Side-chain replacements in a minibinder against a GrpB family protein

The target was a GrpB family protein from Bacillaceae: MKQIVHFKREEVFRERAALVVAKHTERIKNGLQNACVIHVGSTAIEGSLTKGDVDLQVRIPIEEFDHAKSFLLKHYTINTGSTQTSFFCAFEDEEDLLPLGLQLTAAGSELDHFWKVKAYFVAYPCEVIQYNELKLMFEGKDMETYRHAKSLYMRRILTSKEYREFEKRLGE

The starting binder was a 64-residue design with three helices: MSEKEKEFILKADILFLFMFQRGYSEEEFAKEMEKLEKKIGGDDPLYKGIAFEVYLAFLILKVY

The two are predicted to dock like this:
């Protein structure tokens, strides 16, 4: 059975997303004193088209990564559709107002990029418009074809001079 | 960009999508990606760098 992609404007989810973000940020910060918790993903970007998932990046010092993973396992499930390394682990929770993803990342590691991508889209609204145009081309179409187009688009962004120069200015 | 680099990027992207859809482990993924790196790029370290960039893009797109 083919999955079909459908988008809504981020504002459709905004109130529910804010509640989910607040609840889980509080839980995580209470249990992980040195964590930096950041609302990332398309629901974190005003004007974006989104499927309505809420994503949090949990940034933690590398020496505390295993402890953070253990804490998150008490409340969340590892996302088996993603990878695990000594510096990255994805979690999910499907039981809240909106689906929740957690991206546990060691701060400063090679995969510590989710917050930088958010900052980039916030700084350059024209990039949000262009990304929305890609999404609209695939509305009502095959999810697999959309994921492929999305991957090529995102790689182009991440390897661009504009993004790399922006990343340097963020100071990490 | 060379023809080998273009070929590698496309095939690496397809490999990531295929393997993540099927729930392959990171070890299985690394093994298959190393085969692709060697097949197209031999021992040229450029292709390991490109593979990482494709991997990063794949993780980011799941969120954005």
């Amino acid at each position: 059975m083919k999955q079909i992609v459908h988008f809504k404007r981020e504002e459709v989810f905004r109130e529910r997303a804010a509640l989910v973000v607040a609840k889980h940020t509080e839980r995580i910060k209470n249990g992980l004193q040195n964590a930096c918790v950041i609302h990332v993903g398309s629901t974190a970007i005003e004007g974006s088209l989104t499927k309505g998932d809420v994503d949090l990046q949990v940034r933690i010092p590398i020496e505390e990564f295993d402890h953070a993973k253990s804490f998150l396992l008490k409340h969340y499930t590892i996302n088996t559709g993603s990878t695990q390394t000594s510096f990255f682990c994805a979690f999910e929770d499907e039981e809240d107002l909106l689906p929740l993803g957690l991206q546990l990342t060691a701060a400063g590691s090679e995969l510590d990029h989710f917050w930088k991508v958010k900052a980039y889209f916030v700084a350059y609204p024209c990039e949000v418009i262009q990304y929305n145009e890609l999404k609209l081309m695939f509305e009502g179409k095959d999810m697999e074809t959309y994921r492929h187009a999305k991957s090529l688009y995102m790689r182009r962004i991440l390897t661009s001079k504009e993004y790399r120069e922006f990343e340097k200015r963020l100071g990490e | 960009m060379s023809e080998k680099e273009k070929e590698f990027i496309l095939k690496a992207d397809i490999l990531f999508l295929f393997m993540f859809q099927r729930g392959y482990s990171e070890e299985e993924f690394a093994k298959e990606m190393e085969k692709l790196e060697k097949k197209i790029g031999g021992d040229d370290p450029l292709y390991k760098g490109i593979a990482f960039e494709v991997y990063l893009a794949f993780l980011i797109l799941k969120v954005y």

All structures and binding effects described here were predicted by computation, and none was measured.

In the starting model, binder helix 3 lay along a largely nonpolar surface formed by target F88, L111, H113, F114, V117, M154 and L158, and the binder's terminal Y64 sat among target V40, I45, K118 and F121. Binder helix 1 met the polar face of a target helix at H148, S151 and R155, and also reached a target loop at S82 and T83. Each step was compared with the parent sequence, meaning the best design up to that point.

Step 1. The binder replacements were L to D at position 17 and F to V at position 58. L17, in helix 1, had rested against target H148, while F58, in helix 3, had no consistent partner. Predicted affinity rose sharply, and the variant became the parent sequence. D17 formed a salt bridge with target R147 despite the nearby negative charge of E144, and binder D13 also paired with that arginine. V58 only grazed target R147 and S151. Charge pairing was a plausible source of the gain, though removing the bulky phenylalanine may also have helped.

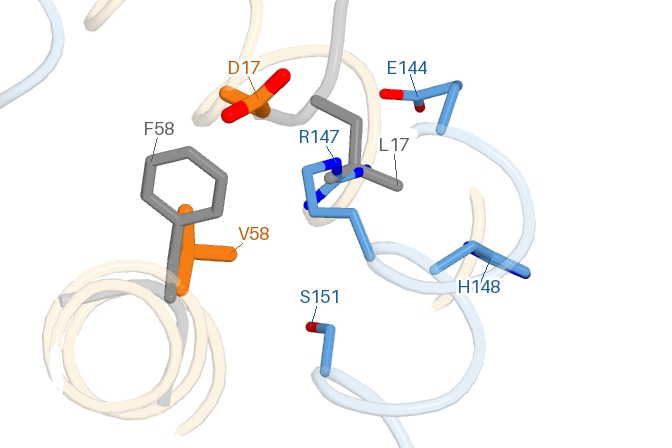
L to D at position 17 and F to V at position 58, with old side chains in gray, new ones in orange, and target E144, R147, H148 and S151 in blue. Each close-up shows one of several predicted models, with close polar atoms joined by dashes; some don't hold up in repeat predictions, and the text doesn't count them.

Step 2. D to M at position 13 was combined with I to A at position 60. D13 had made polar contacts with target R147, H148 and S151, and I60, in helix 3, had nestled among target H113, F114, V117 and M154. The pair came out far behind in the prediction and was dropped. M13 lay against target S151 and L152, while A60 reached only M154. Alanine probably left a hydrophobic pocket underfilled, although the methionine could have added to the cost.

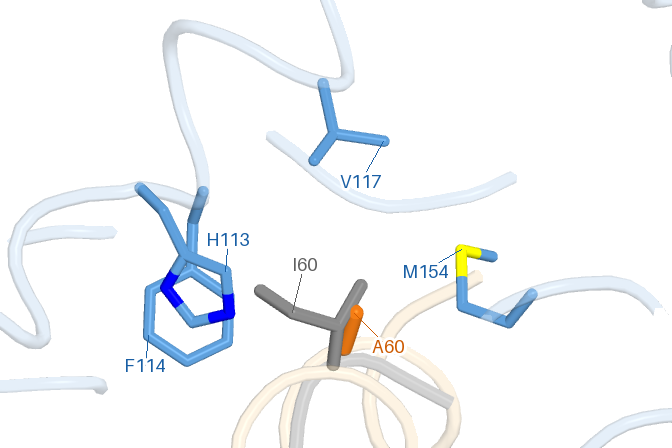
I to A at position 60, with target H113, F114, V117 and M154.

Step 3. This step changed L to I at position 56 and I to Q at position 60. L56 had touched target H113 and L158, one helical turn from the pocket holding I60. The replacements were predicted to be severely damaging, and the parent sequence stayed. No reliable bound arrangement emerged, so new contacts could not be assigned. Burying a polar amide is generally costly, and a beta-branched residue fits a helix differently from leucine, so either might have been responsible.

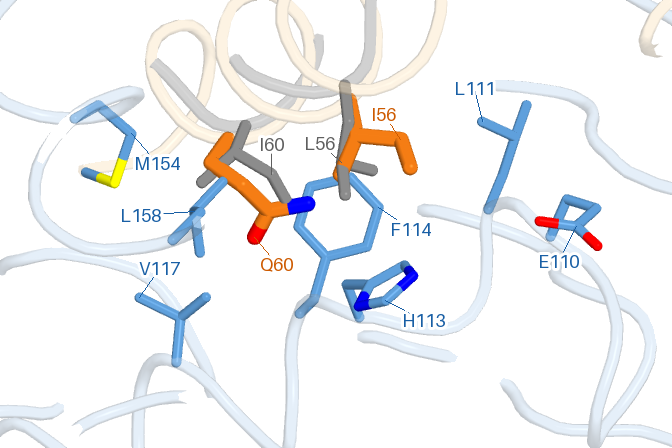
L to I at position 56 and I to Q at position 60, with target L111, H113, F114, V117, M154 and L158.

Step 4. Next came D to K at position 17 and F to L at position 52. D17 had been paired with target R147, and F52, in helix 3, had covered target E110 and L111. Predicted affinity fell steeply, and neither replacement was kept. The binder shifted, leaving K17 just brushing target L152 and L52 against F87 and E110, while binder D13 switched its salt bridge from target R147 to R155. A positive charge facing the arginine may have driven the shift, but its effect was not isolated.

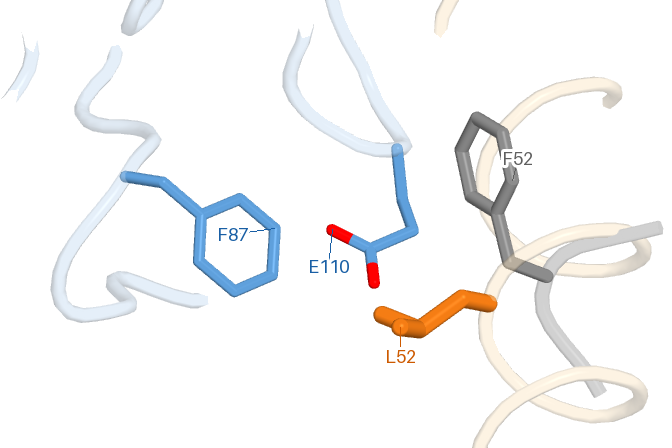
F to L at position 52, with the old binder superimposed on the new pose beside target F87 and E110.

Step 5. D to V at position 13 accompanied G to K at position 49. D13 had a salt bridge to target R147 and hydrogen bonds to H148 and S151, whereas G49, in helix 3, had no lasting target contact. The variant came out ahead in the prediction and became the parent sequence. V13 fitted against target H148, S151 and L152, binder D17 gained a hydrogen bond to target H148, and binder Q21 reached target R147. K49 found no steady partner. Valine may have covered this surface without the cost of stripping water from a charge, and lysine may have supported the helix better than glycine.

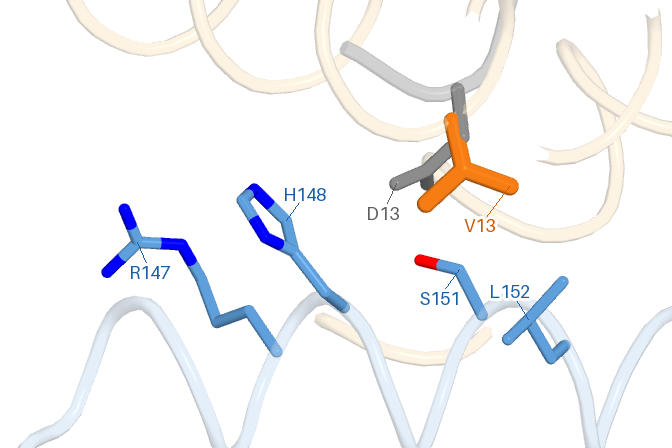
D to V at position 13, with target R147, H148, S151 and L152.

Step 6. The replacements were D to E at position 17 and E to K at position 53. D17 had engaged target R147 and H148, while E53, in helix 3, had paired with target R155 and touched T159. A large fall in predicted affinity left the parent sequence in place. E17 still touched target R147 and hydrogen-bonded to S151, and K53 still met T159, but neither formed a salt bridge. Glutamate was perhaps too long for the geometry aspartate had found, and lysine brought positive charge to an already basic region.

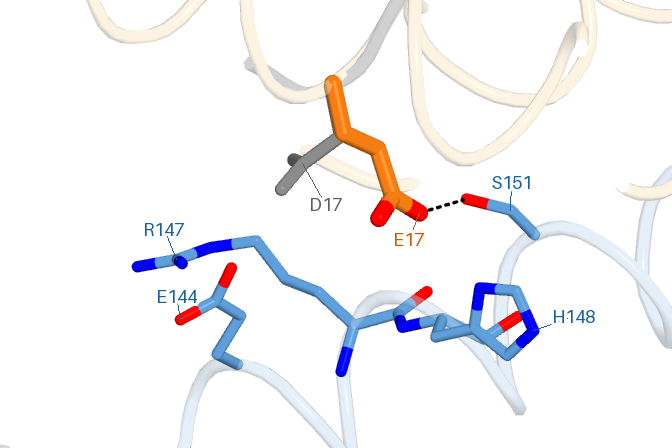
D to E at position 17, with target E144, R147, H148 and S151.

Step 7. Helix 3 received I to L at position 50 and A to V at position 57. I50 had only skimmed target R155, while A57 had sat against M154 and R155. This variant finished far behind in the prediction and was set aside. L50 remained peripheral. V57 added contact with target S151, but binder Y55, L61 and Y64 lost packing against target T83, R147 and F121, respectively. The larger valine may have wedged the helix away from a close fit.

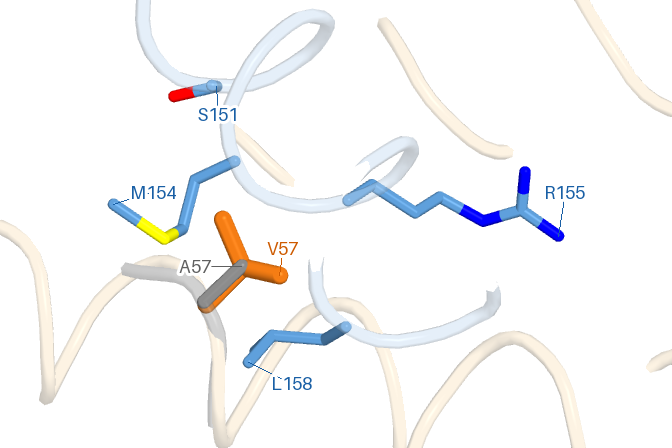
A to V at position 57, with target S151, M154, R155 and L158.

Step 8. Q to G at position 21 was paired with L to F at position 56. Q21, in helix 1, had leaned on target R147, and L56 had fitted among target L111, H113 and L158. The combination was predicted to be very damaging and was discarded. G21 made only glancing contact with target T80 and G81. F56 lay against target E110 and L111 with no packing on H113 or L158, and binder F52 lost target L111. The ring was possibly too large for the leucine's site, and glycine may also have loosened helix 1.

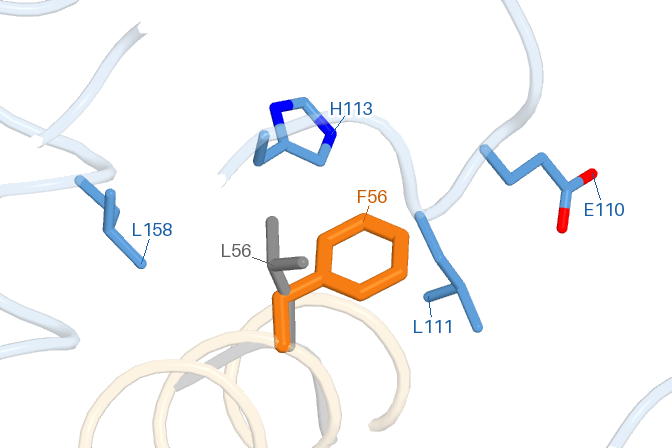
L to F at position 56, with target E110, L111, H113 and L158.

Step 9. In helix 1, the replacements were I to K at position 14 and F to M at position 20. I14 had touched target H148, and F20 had lain across target S82 and T83. Predicted affinity was essentially unchanged, so the parent sequence was retained. Both new residues kept the old partners, and binder Q21 gained a hydrogen bond to the backbone of target G81. Long, flexible side chains apparently supplied enough packing at these positions.

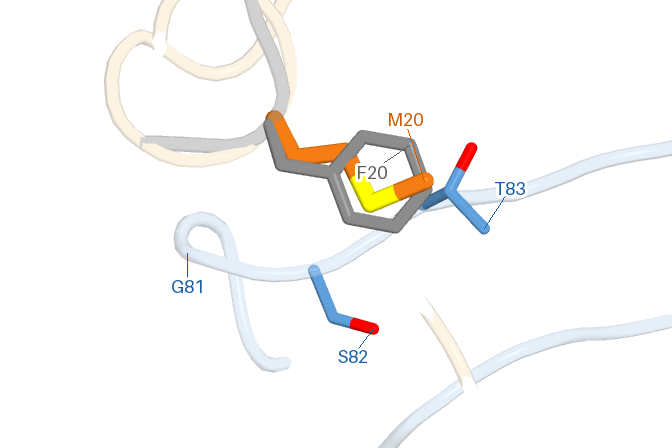
F to M at position 20, with target G81, S82 and T83.

Step 10. F to W at position 20 came with E to V at position 53. F20 had contacted target S82 and T83, and E53 had joined target R155 in a salt bridge while resting on T159. The variant came out behind in the prediction and was not kept. W20 preserved the loop contacts, but V53 scarcely reached target R155, L158 or T159. The lost salt bridge was a likely cause, consistent with step 6, although a cost from tryptophan could not be excluded.

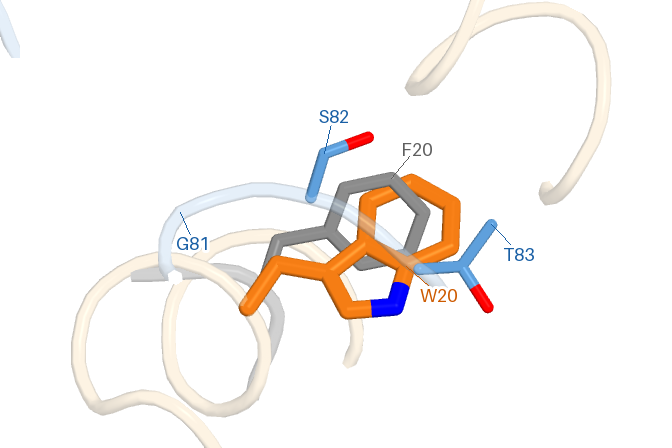
F to W at position 20, with target G81, S82 and T83.

Step 11. This step made Q to E at position 21 and I to A at position 60. Q21 had touched target R147, and I60 had filled the pocket of target H113, F114, V117 and M154. Predicted affinity fell a long way, and the parent sequence stood. E21 gained a salt bridge to target R147, but A60 again retained only M154. Since this alanine accompanied large losses alongside different replacements, the emptied pocket was the simplest explanation.

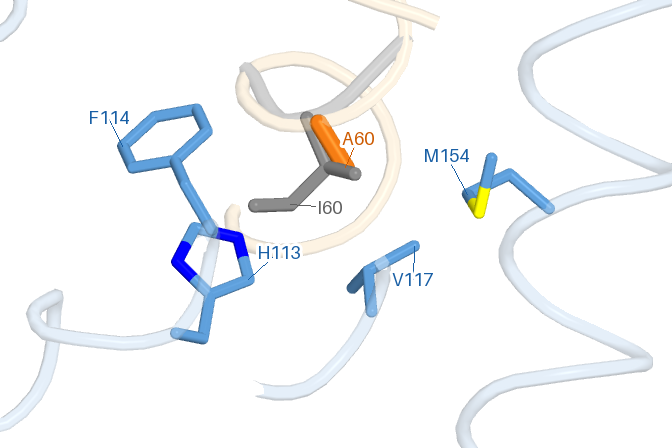
I to A at position 60, with target H113, F114, V117 and M154.

Step 12. L to F at position 10 was tried with F to M at position 20. L10, in helix 1, had touched target L152, and F20 had covered target S82 and T83. The pair was predicted to be tolerated, with no gain to carry forward. F10 had no persistent target contact, while M20 behaved as in step 9. The contact from position 10 therefore seemed to matter little.

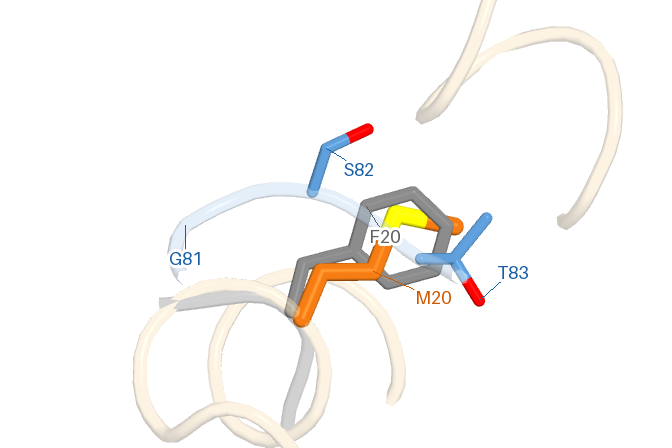
F to M at position 20, with target G81, S82 and T83.

Step 13. The sole replacement was L to A at position 61, in helix 3. L61 had lain against target R147, K150 and S151, with a backbone hydrogen bond to K150. The change was predicted to be advantageous and entered the parent sequence. A61 kept both the hydrogen bond and the packing with target K150, but gave up R147 and S151. The contacts alone did not explain the gain, though a small side chain may have sat more comfortably among these polar residues.

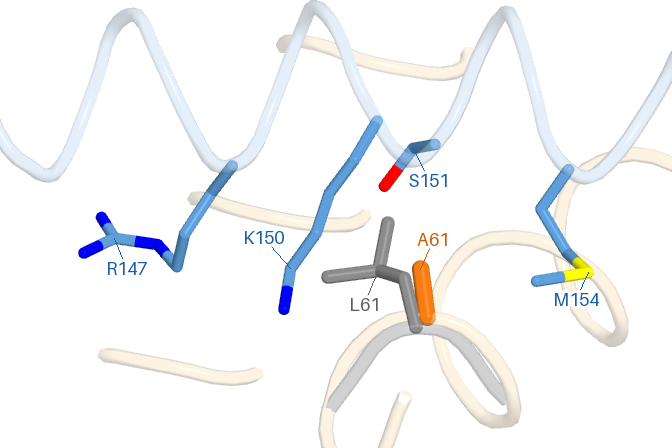
L to A at position 61, with target R147, K150, S151 and M154.

Step 14. F to M at position 52 was joined by V to N at position 58. F52 had rested on target E110 and L111, and V58 had lightly brushed S151. The variant came out level in the prediction and was not adopted. M52 barely reached target E110, while N58 hydrogen-bonded to S151. Either both changes were minor, or the new bond offset the lost packing.

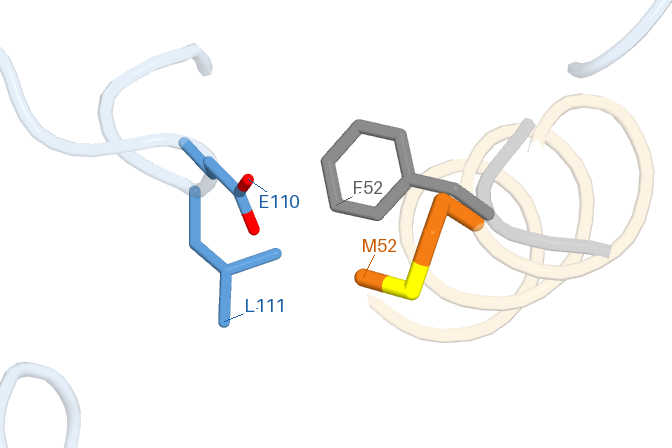
F to M at position 52, with target E110 and L111.

Step 15. The replacements were F to Y at position 52 and I to L at position 60. F52 had touched target E110 and L111, and I60 had contacted target H113, F114, V117 and M154. Predicted affinity held steady, and the parent sequence remained. Y52 lost target L111 but stayed against E110 and hydrogen-bonded to its backbone. L60 kept all of isoleucine's partners and added target L158, suggesting that the pocket needed nonpolar bulk more than a particular branching pattern.

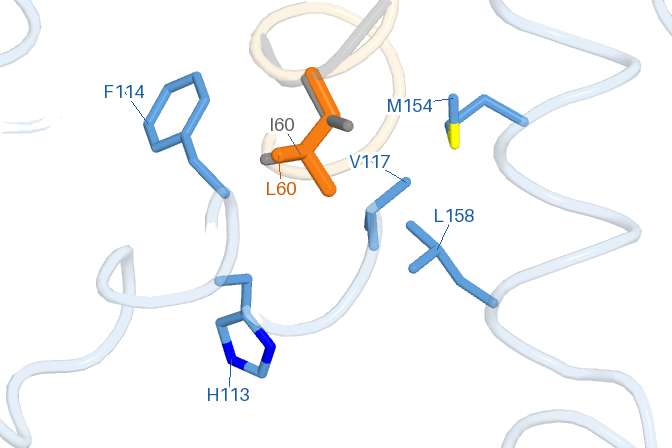
I to L at position 60, with target H113, F114, V117, M154 and L158.

Step 16. K to R at position 62 was made alone. K62, near the end of helix 3, had hydrogen-bonded to the backbone of target G81 and touched S82. Arginine was predicted to be tolerated without benefit, so lysine stayed. R62 preserved the bond to target G81, although its charge lay close to target R147. Either side chain could apparently serve as the hydrogen-bond donor.

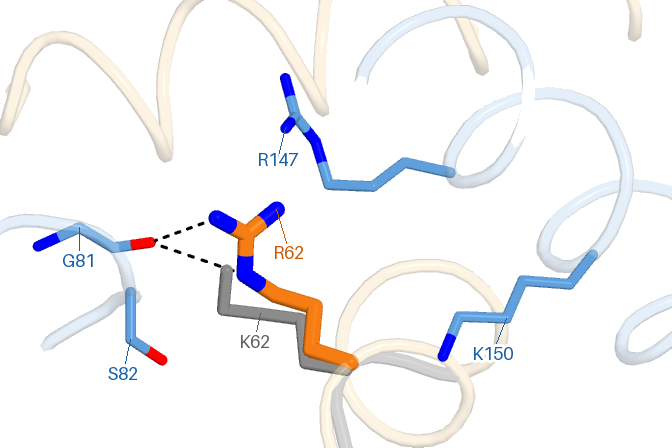
K to R at position 62, with target G81, S82, R147 and K150.

Step 17. G to N at position 23 was combined with V to Q at position 58. G23, in the loop after helix 1, had just grazed target T80, as V58 had target S151. The prediction put the variant about even with the parent sequence, which was kept. N23 met target T80 and hydrogen-bonded to Q84, and Q58 rested on S151, while binder E53 lost a salt bridge to target R164. The added polar contacts may have done little more than replace interactions with water.

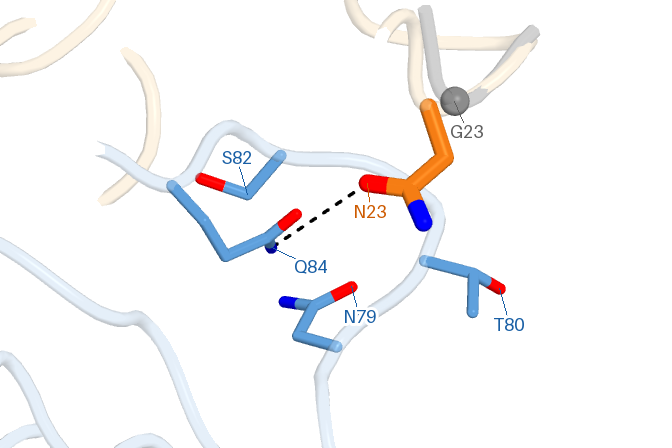
G to N at position 23, with target N79, T80, S82 and Q84.

Step 18. V to T at position 13 came with K to Q at position 62. V13 had touched target H148, S151 and L152, and K62 had engaged target G81 and S82. Predicted affinity hardly moved, and neither replacement was carried forward. T13 retained target H148 and L152, while Q62 hydrogen-bonded to the G81 backbone and to S82. Threonine's valine-like shape probably sufficed, and position 62 did not appear to need a charge.

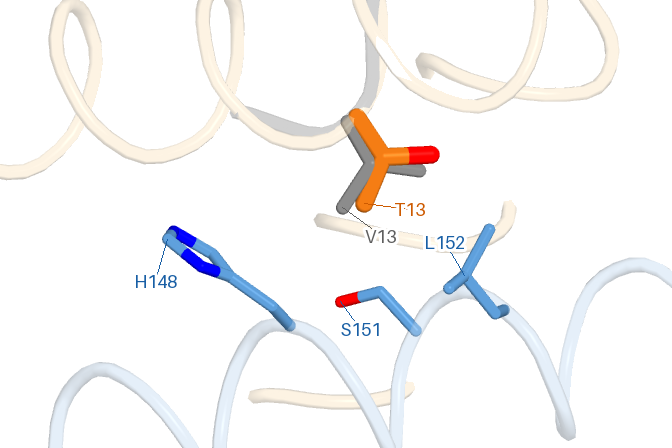
V to T at position 13, with target H148, S151 and L152.

The best design was the parent sequence from step 13, which came out far ahead of the start in the prediction and had a confidently modelled interface. It carried V13, D17, K49, V58 and A61 as its replacements.

Its sequence was: MSEKEKEFILKAVILFDFMFQRGYSEEEFAKEMEKLEKKIGGDDPLYKKIAFEVYLAVLIAKVY

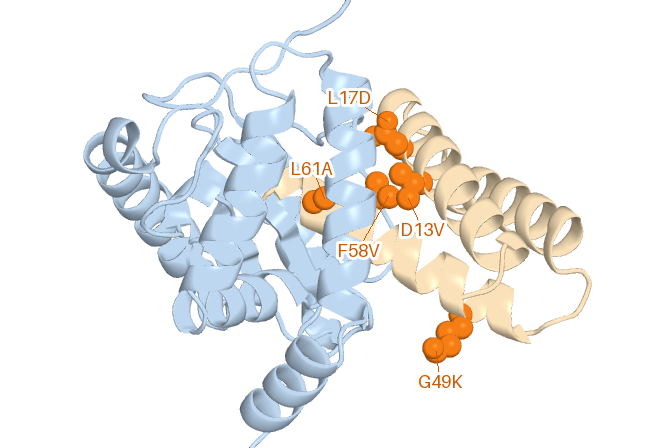
The whole final complex, with the target in pale blue, the binder in pale orange, and side chains that differ from the start as orange spheres.

Overall, the predictions favored a closely fitted nonpolar face on binder helix 3, with isoleucine or leucine at position 60, leucine at 56, and alanine at 57 and 61. Of these preferences, only the one at 61 was isolated by a single replacement. Binder Y55, L59, V63 and Y64 also made extensive contacts but were never varied. Around this core, the favored designs had aspartate at 17 facing target R147 and H148, glutamate at 53 facing target R155 and R164, and a compact valine or threonine at 13. Binder position 62 accepted several hydrogen-bond donors to target G81, and positions 20, 52 and 58 allowed some variety. The changes to avoid, judging from the pairs that lowered predicted affinity, were a small or polar residue at 60, an aromatic or beta-branched one at 56, extra bulk at 57, and anything that broke the salt bridges from 17 or 53.